The target was a bacterial DUF306 domain-containing protein.

Target sequence: MKKLLAFGAASVAIFSGCSVANLSVDDLQNKEFTISSYETNGKTFESNTIKTSISFDNKDKRVFGVSGCNRFFGNYKDQGDSIKIEDNLASTKMLCDQESMKFEDNFLRYFNGDFQITSDDNGIILENKKMKVYLK

Starting nanobody binder, numbered sequentially along the chain: EVQLVESGGGVVQPGRSLRLSCAASGFKLKDDDMHWVRQAPGKGLEWIGNIDKGKPPPYNPSLKSLVTISRDDSTNTLYLQMNSLRAEDTAIYYCARFGTFSPWFPNPYWGKGTLVTVSS

In silico complex, binder last:
Amino acid sequence: MKKLLAFGAASVAIFSGCSVANLSVDDLQNKEFTISSYETNGKTFESNTIKTSISFDNKDKRVFGVSGCNRFFGNYKDQGDSIKIEDNLASTKMLCDQESMKFEDNFLRYFNGDFQITSDDNGIILENKKMKVYLK
Amino acid sequence: EVQLVESGGGVVQPGRSLRLSCAASGFKLKDDDMHWVRQAPGKGLEWIGNIDKGKPPPYNPSLKSLVTISRDDSTNTLYLQMNSLRAEDTAIYYCARFGTFSPWFPNPYWGKGTLVTVSS
């Protein structure tokens, strides 16, 4: 399995394969990412000007960030080349503009379960059967 | 160095009240966004509420009638008052400092938690 640089490295497409690299939970640790977009139910949601962040803390195995309006936080389990996001992530309960709330509500609804961790030229990808999340 | 130490947990009977404390050092509570969060056995984290300067504390709507967050700036101590405790309120209770939306502010800092067991 090849690891490609997670940030800023150009991957060379080879005729026999993709430029996608498999990563592990270690590649997520102690970094602050932006949730640039995600896909659910055949729809793509772009953060655009919506403030987002997500981080993965190794010490307490916590996932946390800002999903558009509210802070969110919860626990994860490290499964090596996958990460299990526990159900029912907690969040604050502020109200913001409708666009931010729509991005956030949909994200938090689907961001649970086991995600495969990969990367491409644009950043890190978390993917499971319900959802594909693009992190920068 | 930043420290958050929760206390006041223990075994209490259903229907009773309990006040938890969070002693902070290394920063001033009045300057930061402070949260109470709990985790019941076998469950995920649950946000209770927070206190941020210049604003009344918002609460998780499911707990709003049962909890009150307050702060004593002279002792740098955060409080969680819980009333009419039920068995489902059994949890580890954490105080946490959340940073601003700034790349220079440190990650959330969590206390070690204090266990509350509601049992007859």

Every structure and effect on binding described here was computed, not measured.

## Variant 1: positions 98 and 107

With tyrosine in place of Phe98 and tryptophan in place of Asn107, the binder was predicted to hold the target far more loosely than the starting design, which remained the template. In the binder's CDR3 loop, Phe98 had rested against the target's Arg71 and Phe73, and Asn107 against its Phe64. Both replacements were larger and may have crowded that patch, but no reliable pose emerged to show it.

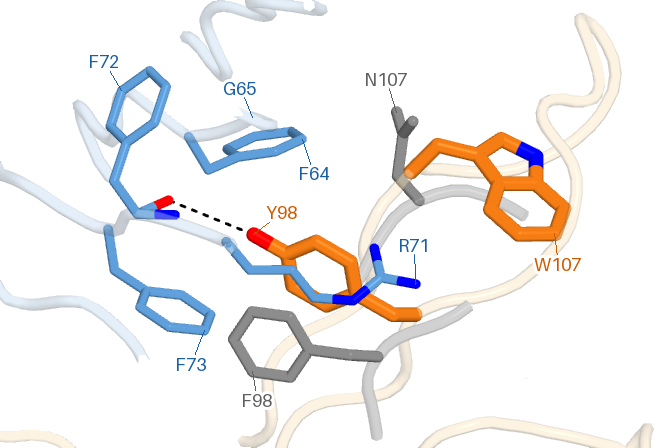
Tyrosine at 98 and tryptophan at 107 (orange, with the old side chains gray) near target Phe64, Arg71 and Phe73 (blue). The close-ups each come from a single predicted structure, whose polar contacts are dashed; only those that persist from model to model count as bonds in the text.

## Variant 2: positions 33 and 101

When glutamine in place of Asp33 and leucine in place of Phe101 were introduced, predicted binding was greatly weakened. Asp33, in CDR1, had formed a salt bridge with target Arg71, while Phe101, in CDR3, had contacted target Lys51, Val66 and Arg71. The variant could not be placed confidently. Losing the negative charge was a plausible cause, though inseparable from losing the ring.

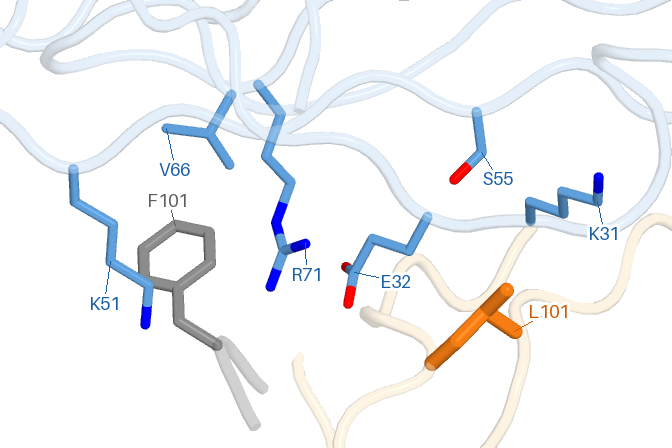
Leucine at 101, overlaid on the template's pose, near target Lys51, Val66 and Arg71.

## Variant 3: positions 98 and 107

According to the prediction, tryptophan in place of Phe98 and serine in place of Asn107 made the binder worse at holding the target. Trp98 added contact with target Phe64 and Gly65, and Ser107 still met Phe64. However, binder Gly99 lost its backbone hydrogen bond to target Arg71, while binder Leu45 and Phe101 left target Arg62 and Lys51, respectively. Those losses may have outweighed the local gain.

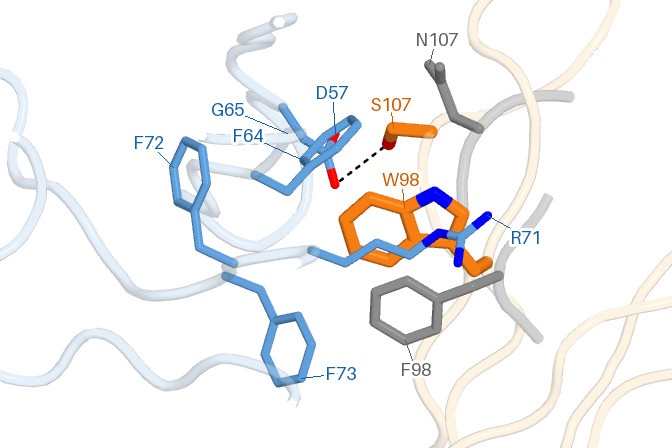
Tryptophan at 98 and serine at 107 with target Phe64, Gly65, Arg71 and Phe73.

## Variant 4: positions 33 and 98

With glycine in place of Asp33 and tryptophan in place of Phe98, the modelled hold was looser than the template's. Trp98 again spread onto target Phe64 and Gly65, but glycine, lacking a side chain, gave up the salt bridge to Arg71. Binder Phe101 also stopped packing against target Lys51.

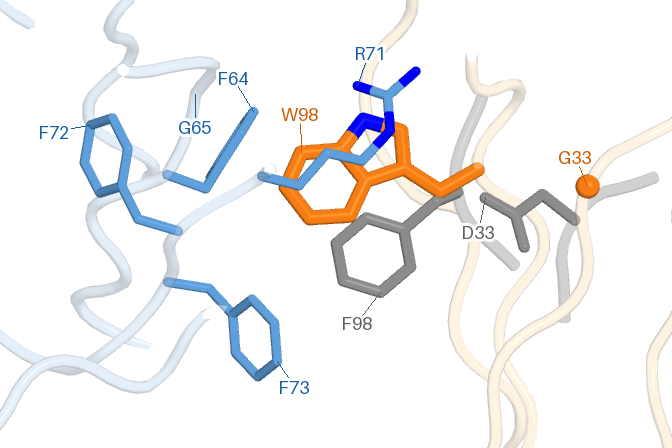
Glycine at 33 and tryptophan at 98 with target Phe64, Arg71 and Phe73.

## Variant 5: positions 33 and 98

Introducing glutamate in place of Asp33 and aspartate in place of Phe98 sharply weakened predicted binding, leaving no dependable pose. Glutamate preserved the charge facing target Arg71. The likelier problem was Asp98, which put a small, charged group where a ring had covered target Phe73.

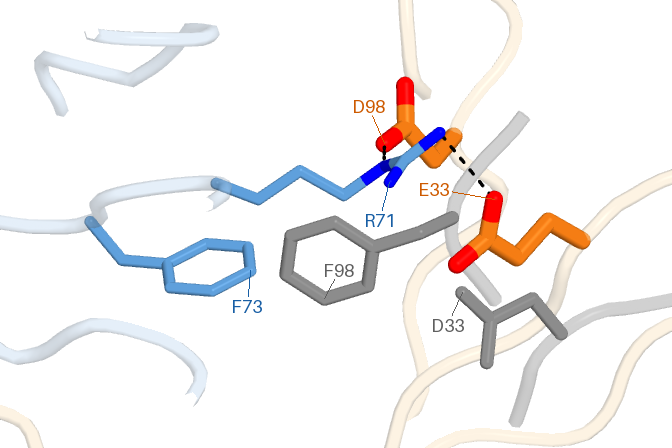
Glutamate at 33 and aspartate at 98 near target Arg71 and Phe73.

## Variant 6: positions 33 and 107

By the prediction, glutamate in place of Asp33 and serine in place of Asn107 made the binder better at holding the target. Glu33 kept the salt bridge and also packed against target Arg71, probably helped by its extra methylene. Ser107 stayed on target Phe64, and binder Phe101 gained contact with target Glu32 and Ser53. Neither mutation was tested alone, and both entered the template.

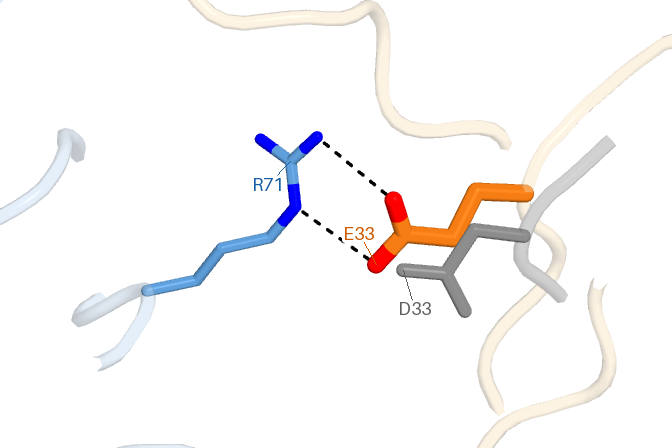
Glutamate at 33 beside target Arg71.

## Variant 7: positions 98 and 108

With tryptophan in place of Phe98 and methionine in place of Pro108, the binder was predicted to hold on more tightly than the template. Trp98 covered target Phe64, Gly65, Arg71 and Phe73. Also in CDR3, Met108 reached both phenylalanines, whereas proline had met only Phe64. Binder His35 took over from Val37 against target Phe73, and binder Phe101 left target Ser53.

Since Trp98 had appeared in weaker variants, its value seemed to depend on its surroundings, perhaps the flexible methionine or the longer Glu33. Both mutations were carried forward.

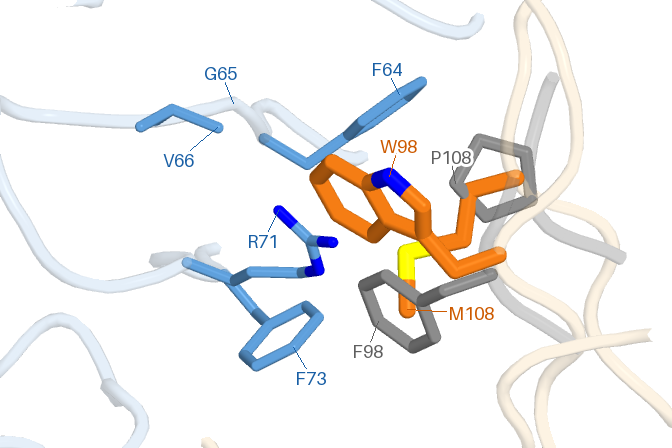
Tryptophan at 98 and methionine at 108 with target Phe64, Gly65, Arg71 and Phe73.

## Variant 8: positions 50 and 106

When isoleucine in place of Asn50 and alanine in place of Pro106 were introduced, computed binding was weakened. Ile50, in CDR2, firmed up a marginal contact with target Thr92, but Ala106, in CDR3, only grazed target Phe64, where proline had packed. Binder His35 and Trp98 also came off target Phe73, although Val37 returned to it. The gain at Thr92 apparently did not repay this disturbance.

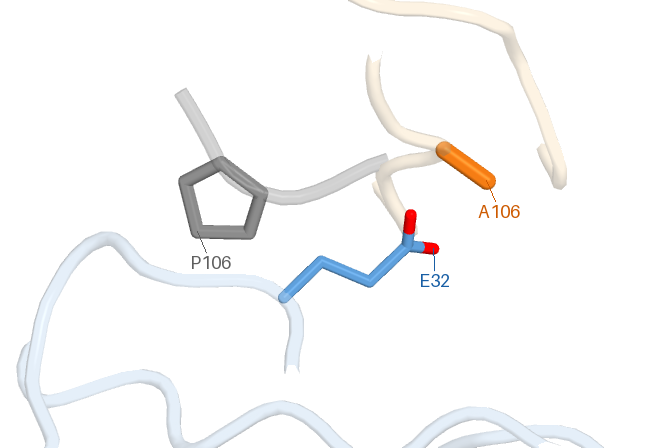
Alanine at 106 near target Glu32, with the template overlaid on the new pose.

## Variant 9: positions 50 and 101

In the prediction, glutamate in place of Asn50 and histidine in place of Phe101 left the binder worse at holding the target. Glu50 merely brushed target Thr92, as asparagine had. Phe101 lay against target Lys31 and Glu32 in this template, whereas His101 found no lasting partner, suggesting that a smaller, more polar ring served less well.

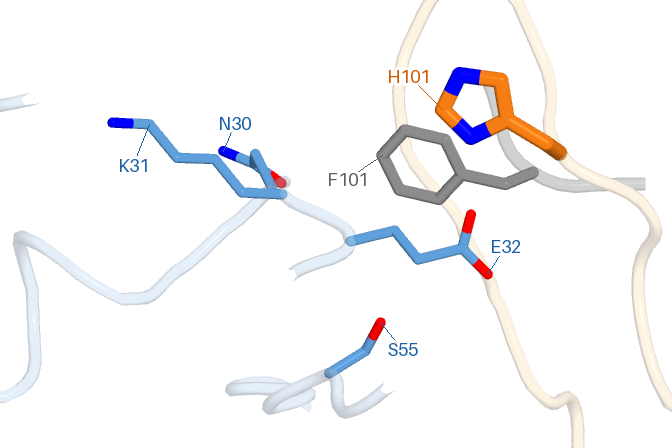
Histidine at 101 with target Lys31 and Glu32.

## Variant 10: positions 57 and 106

With isoleucine in place of both Pro57 and Pro106, the predicted hold was tighter than the template's. Position 57, in CDR2, made no consistent contact before or after, and position 106 shifted from target Phe64 to Glu32. These contacts did not explain the gain, though removing prolines may have let the loops settle differently. The template took on both isoleucines.

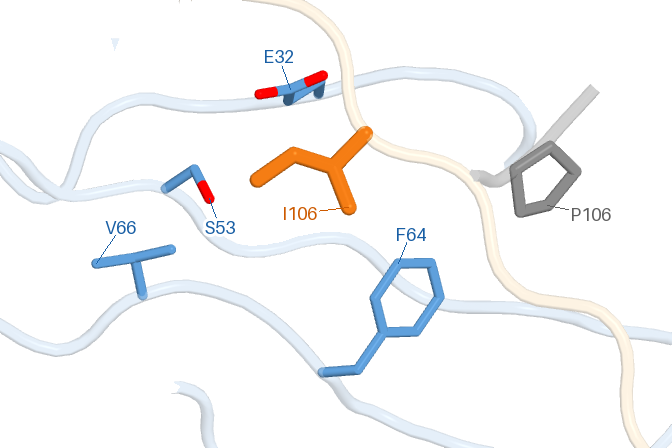
Isoleucine at 106 near target Glu32 and Phe64, with the previous template overlaid on the new pose.

## Variant 11: positions 58 and 105

Introducing lysine in place of Pro58 and proline in place of Phe105 weakened modelled binding. Lys58 gave CDR2 a new contact with target Met94, while position 105, in CDR3, still only skimmed the surface around target Glu32. In the binder's framework, Gln39 lost its hydrogen bond to target Asn75, and Leu45 lost its packing there, which may account for the decline.

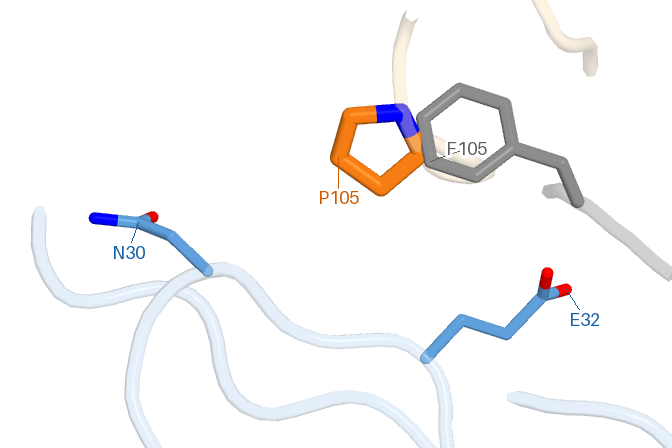
Proline at 105 near target Asn30 and Glu32, with the template overlaid on the new pose.

## Variant 12: positions 107 and 108

According to the prediction, alanine in place of Ser107 and glycine in place of Met108 made the binder far worse at holding the target, with no trustworthy pose. Ser107 had hardly touched target Phe64, whereas Met108 had spanned Phe64 and Phe73. Removing that hydrophobic side chain was therefore the likelier cause.

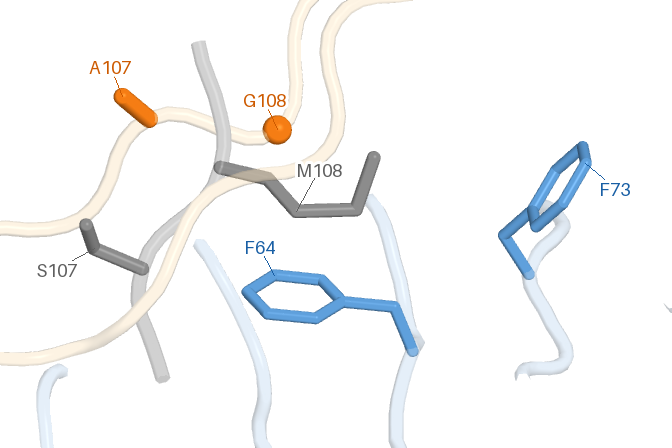
Alanine at 107 and glycine at 108 near target Phe64 and Phe73.

## Variant 13: positions 105 and 106

With tyrosine in place of Phe105 and phenylalanine in place of Ile106, the binder was expected to hold on more loosely than the template. Tyr105 gained packing against target Asn30 and Lys31, but Phe106 only grazed target Glu32 and Ser55. Its bulkier ring may have fitted poorly where isoleucine had settled against Glu32.

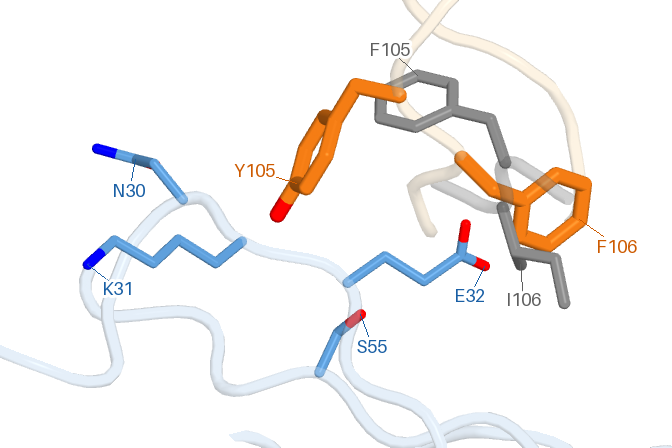
Tyrosine at 105 and phenylalanine at 106 near target Asn30, Lys31 and Glu32, with the template overlaid on the new pose.

## Variant 14: positions 33 and 108

When tryptophan was introduced in place of both Glu33 and Met108, predicted binding fell steeply. This removed the acid paired with target Arg71 and put a large, rigid ring where methionine had met target Phe64 and Phe73. Either could have been responsible, and the pose was too uncertain to interpret.

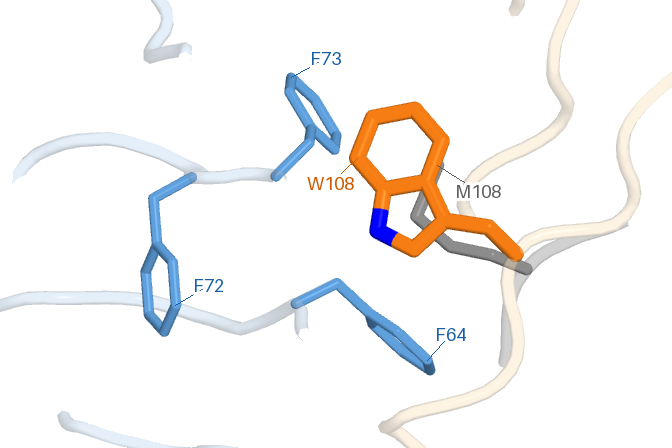
Tryptophan at 108, overlaid on the template's pose, near target Phe64 and Phe73.

## Variant 15: positions 105 and 107

By the prediction, tyrosine in place of Phe105 and valine in place of Ser107 made the binder essentially no better or worse at holding the target, so the template stood. Tyr105 lay against target Asn30, Lys31 and Glu32, while Val107, like serine, scarcely reached target Phe64. This pointed to Phe106 as the liability in variant 13, unless valine was masking a cost of tyrosine.

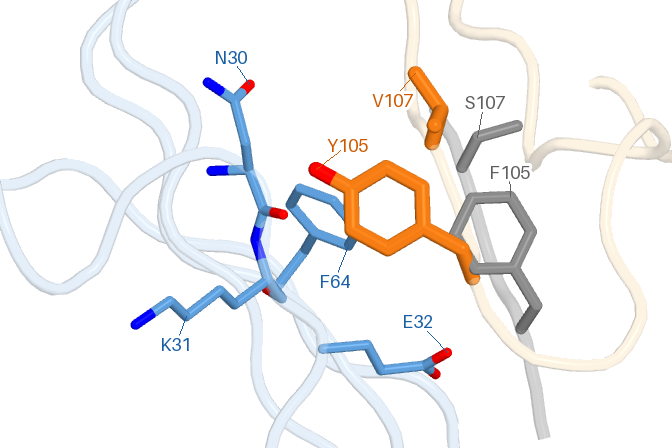
Tyrosine at 105 and valine at 107 with target Asn30, Lys31, Glu32 and Phe64.

## Variant 16: positions 98 and 108

With tyrosine in place of both Trp98 and Met108, the computed hold was far looser than the template's, and no clear pose emerged. The original pair had covered target Phe64, Gly65, Val66, Arg71 and Phe73. As in variant 1, burying a tyrosine hydroxyl may have been costly, though a ring at 108 was also suspect.

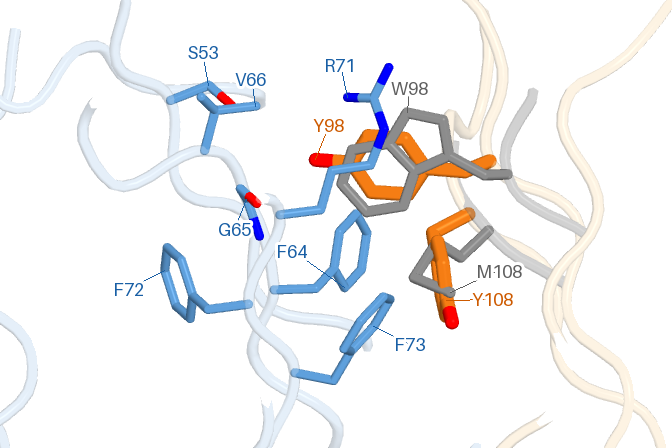
Tyrosines at 98 and 108 with target Phe64, Val66, Arg71 and Phe73.

## The resulting design

Variant 10 was the best overall and was predicted to bind far better than the starting design, with a confidently modelled interface. It carried Glu33, Ile57, Trp98, Ile106, Ser107 and Met108.

Final sequence: EVQLVESGGGVVQPGRSLRLSCAASGFKLKDDEMHWVRQAPGKGLEWIGNIDKGKPIPYNPSLKSLVTISRDDSTNTLYLQMNSLRAEDTAIYYCARWGTFSPWFISMYWGKGTLVTVSS

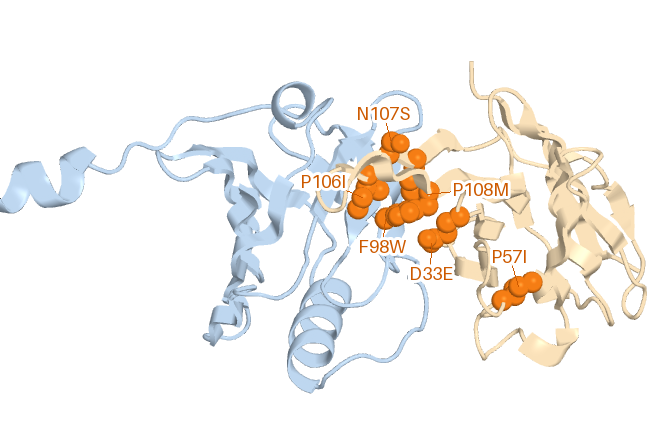
The final complex, with the target pale blue, the binder pale orange and the mutated side chains as orange spheres.

## What the predictions favored

The predictions favored hydrophobic cover over the target's Phe64 and Phe73, with an acid beside its Arg71. In the binder, that meant glutamate at 33 and tryptophan at 98 paired with flexible methionine at 108. His35 and the framework residues Leu45, Trp47 and Trp110 also gathered around target Phe73, and binder Gln39 hydrogen-bonded to target Asn75, though none of these was mutated. At the edge, the better designs kept phenylalanine at 101, the best had isoleucine at 106, and 107 accommodated serine or valine.

The choices to avoid, all inferred from paired mutations, were an uncharged residue at 33, aspartate or tyrosine at 98, and glycine or an aromatic ring at 108. New contacts with target Thr92 or Met94 brought no net predicted benefit when contacts at Phe73 or Asn75 were lost.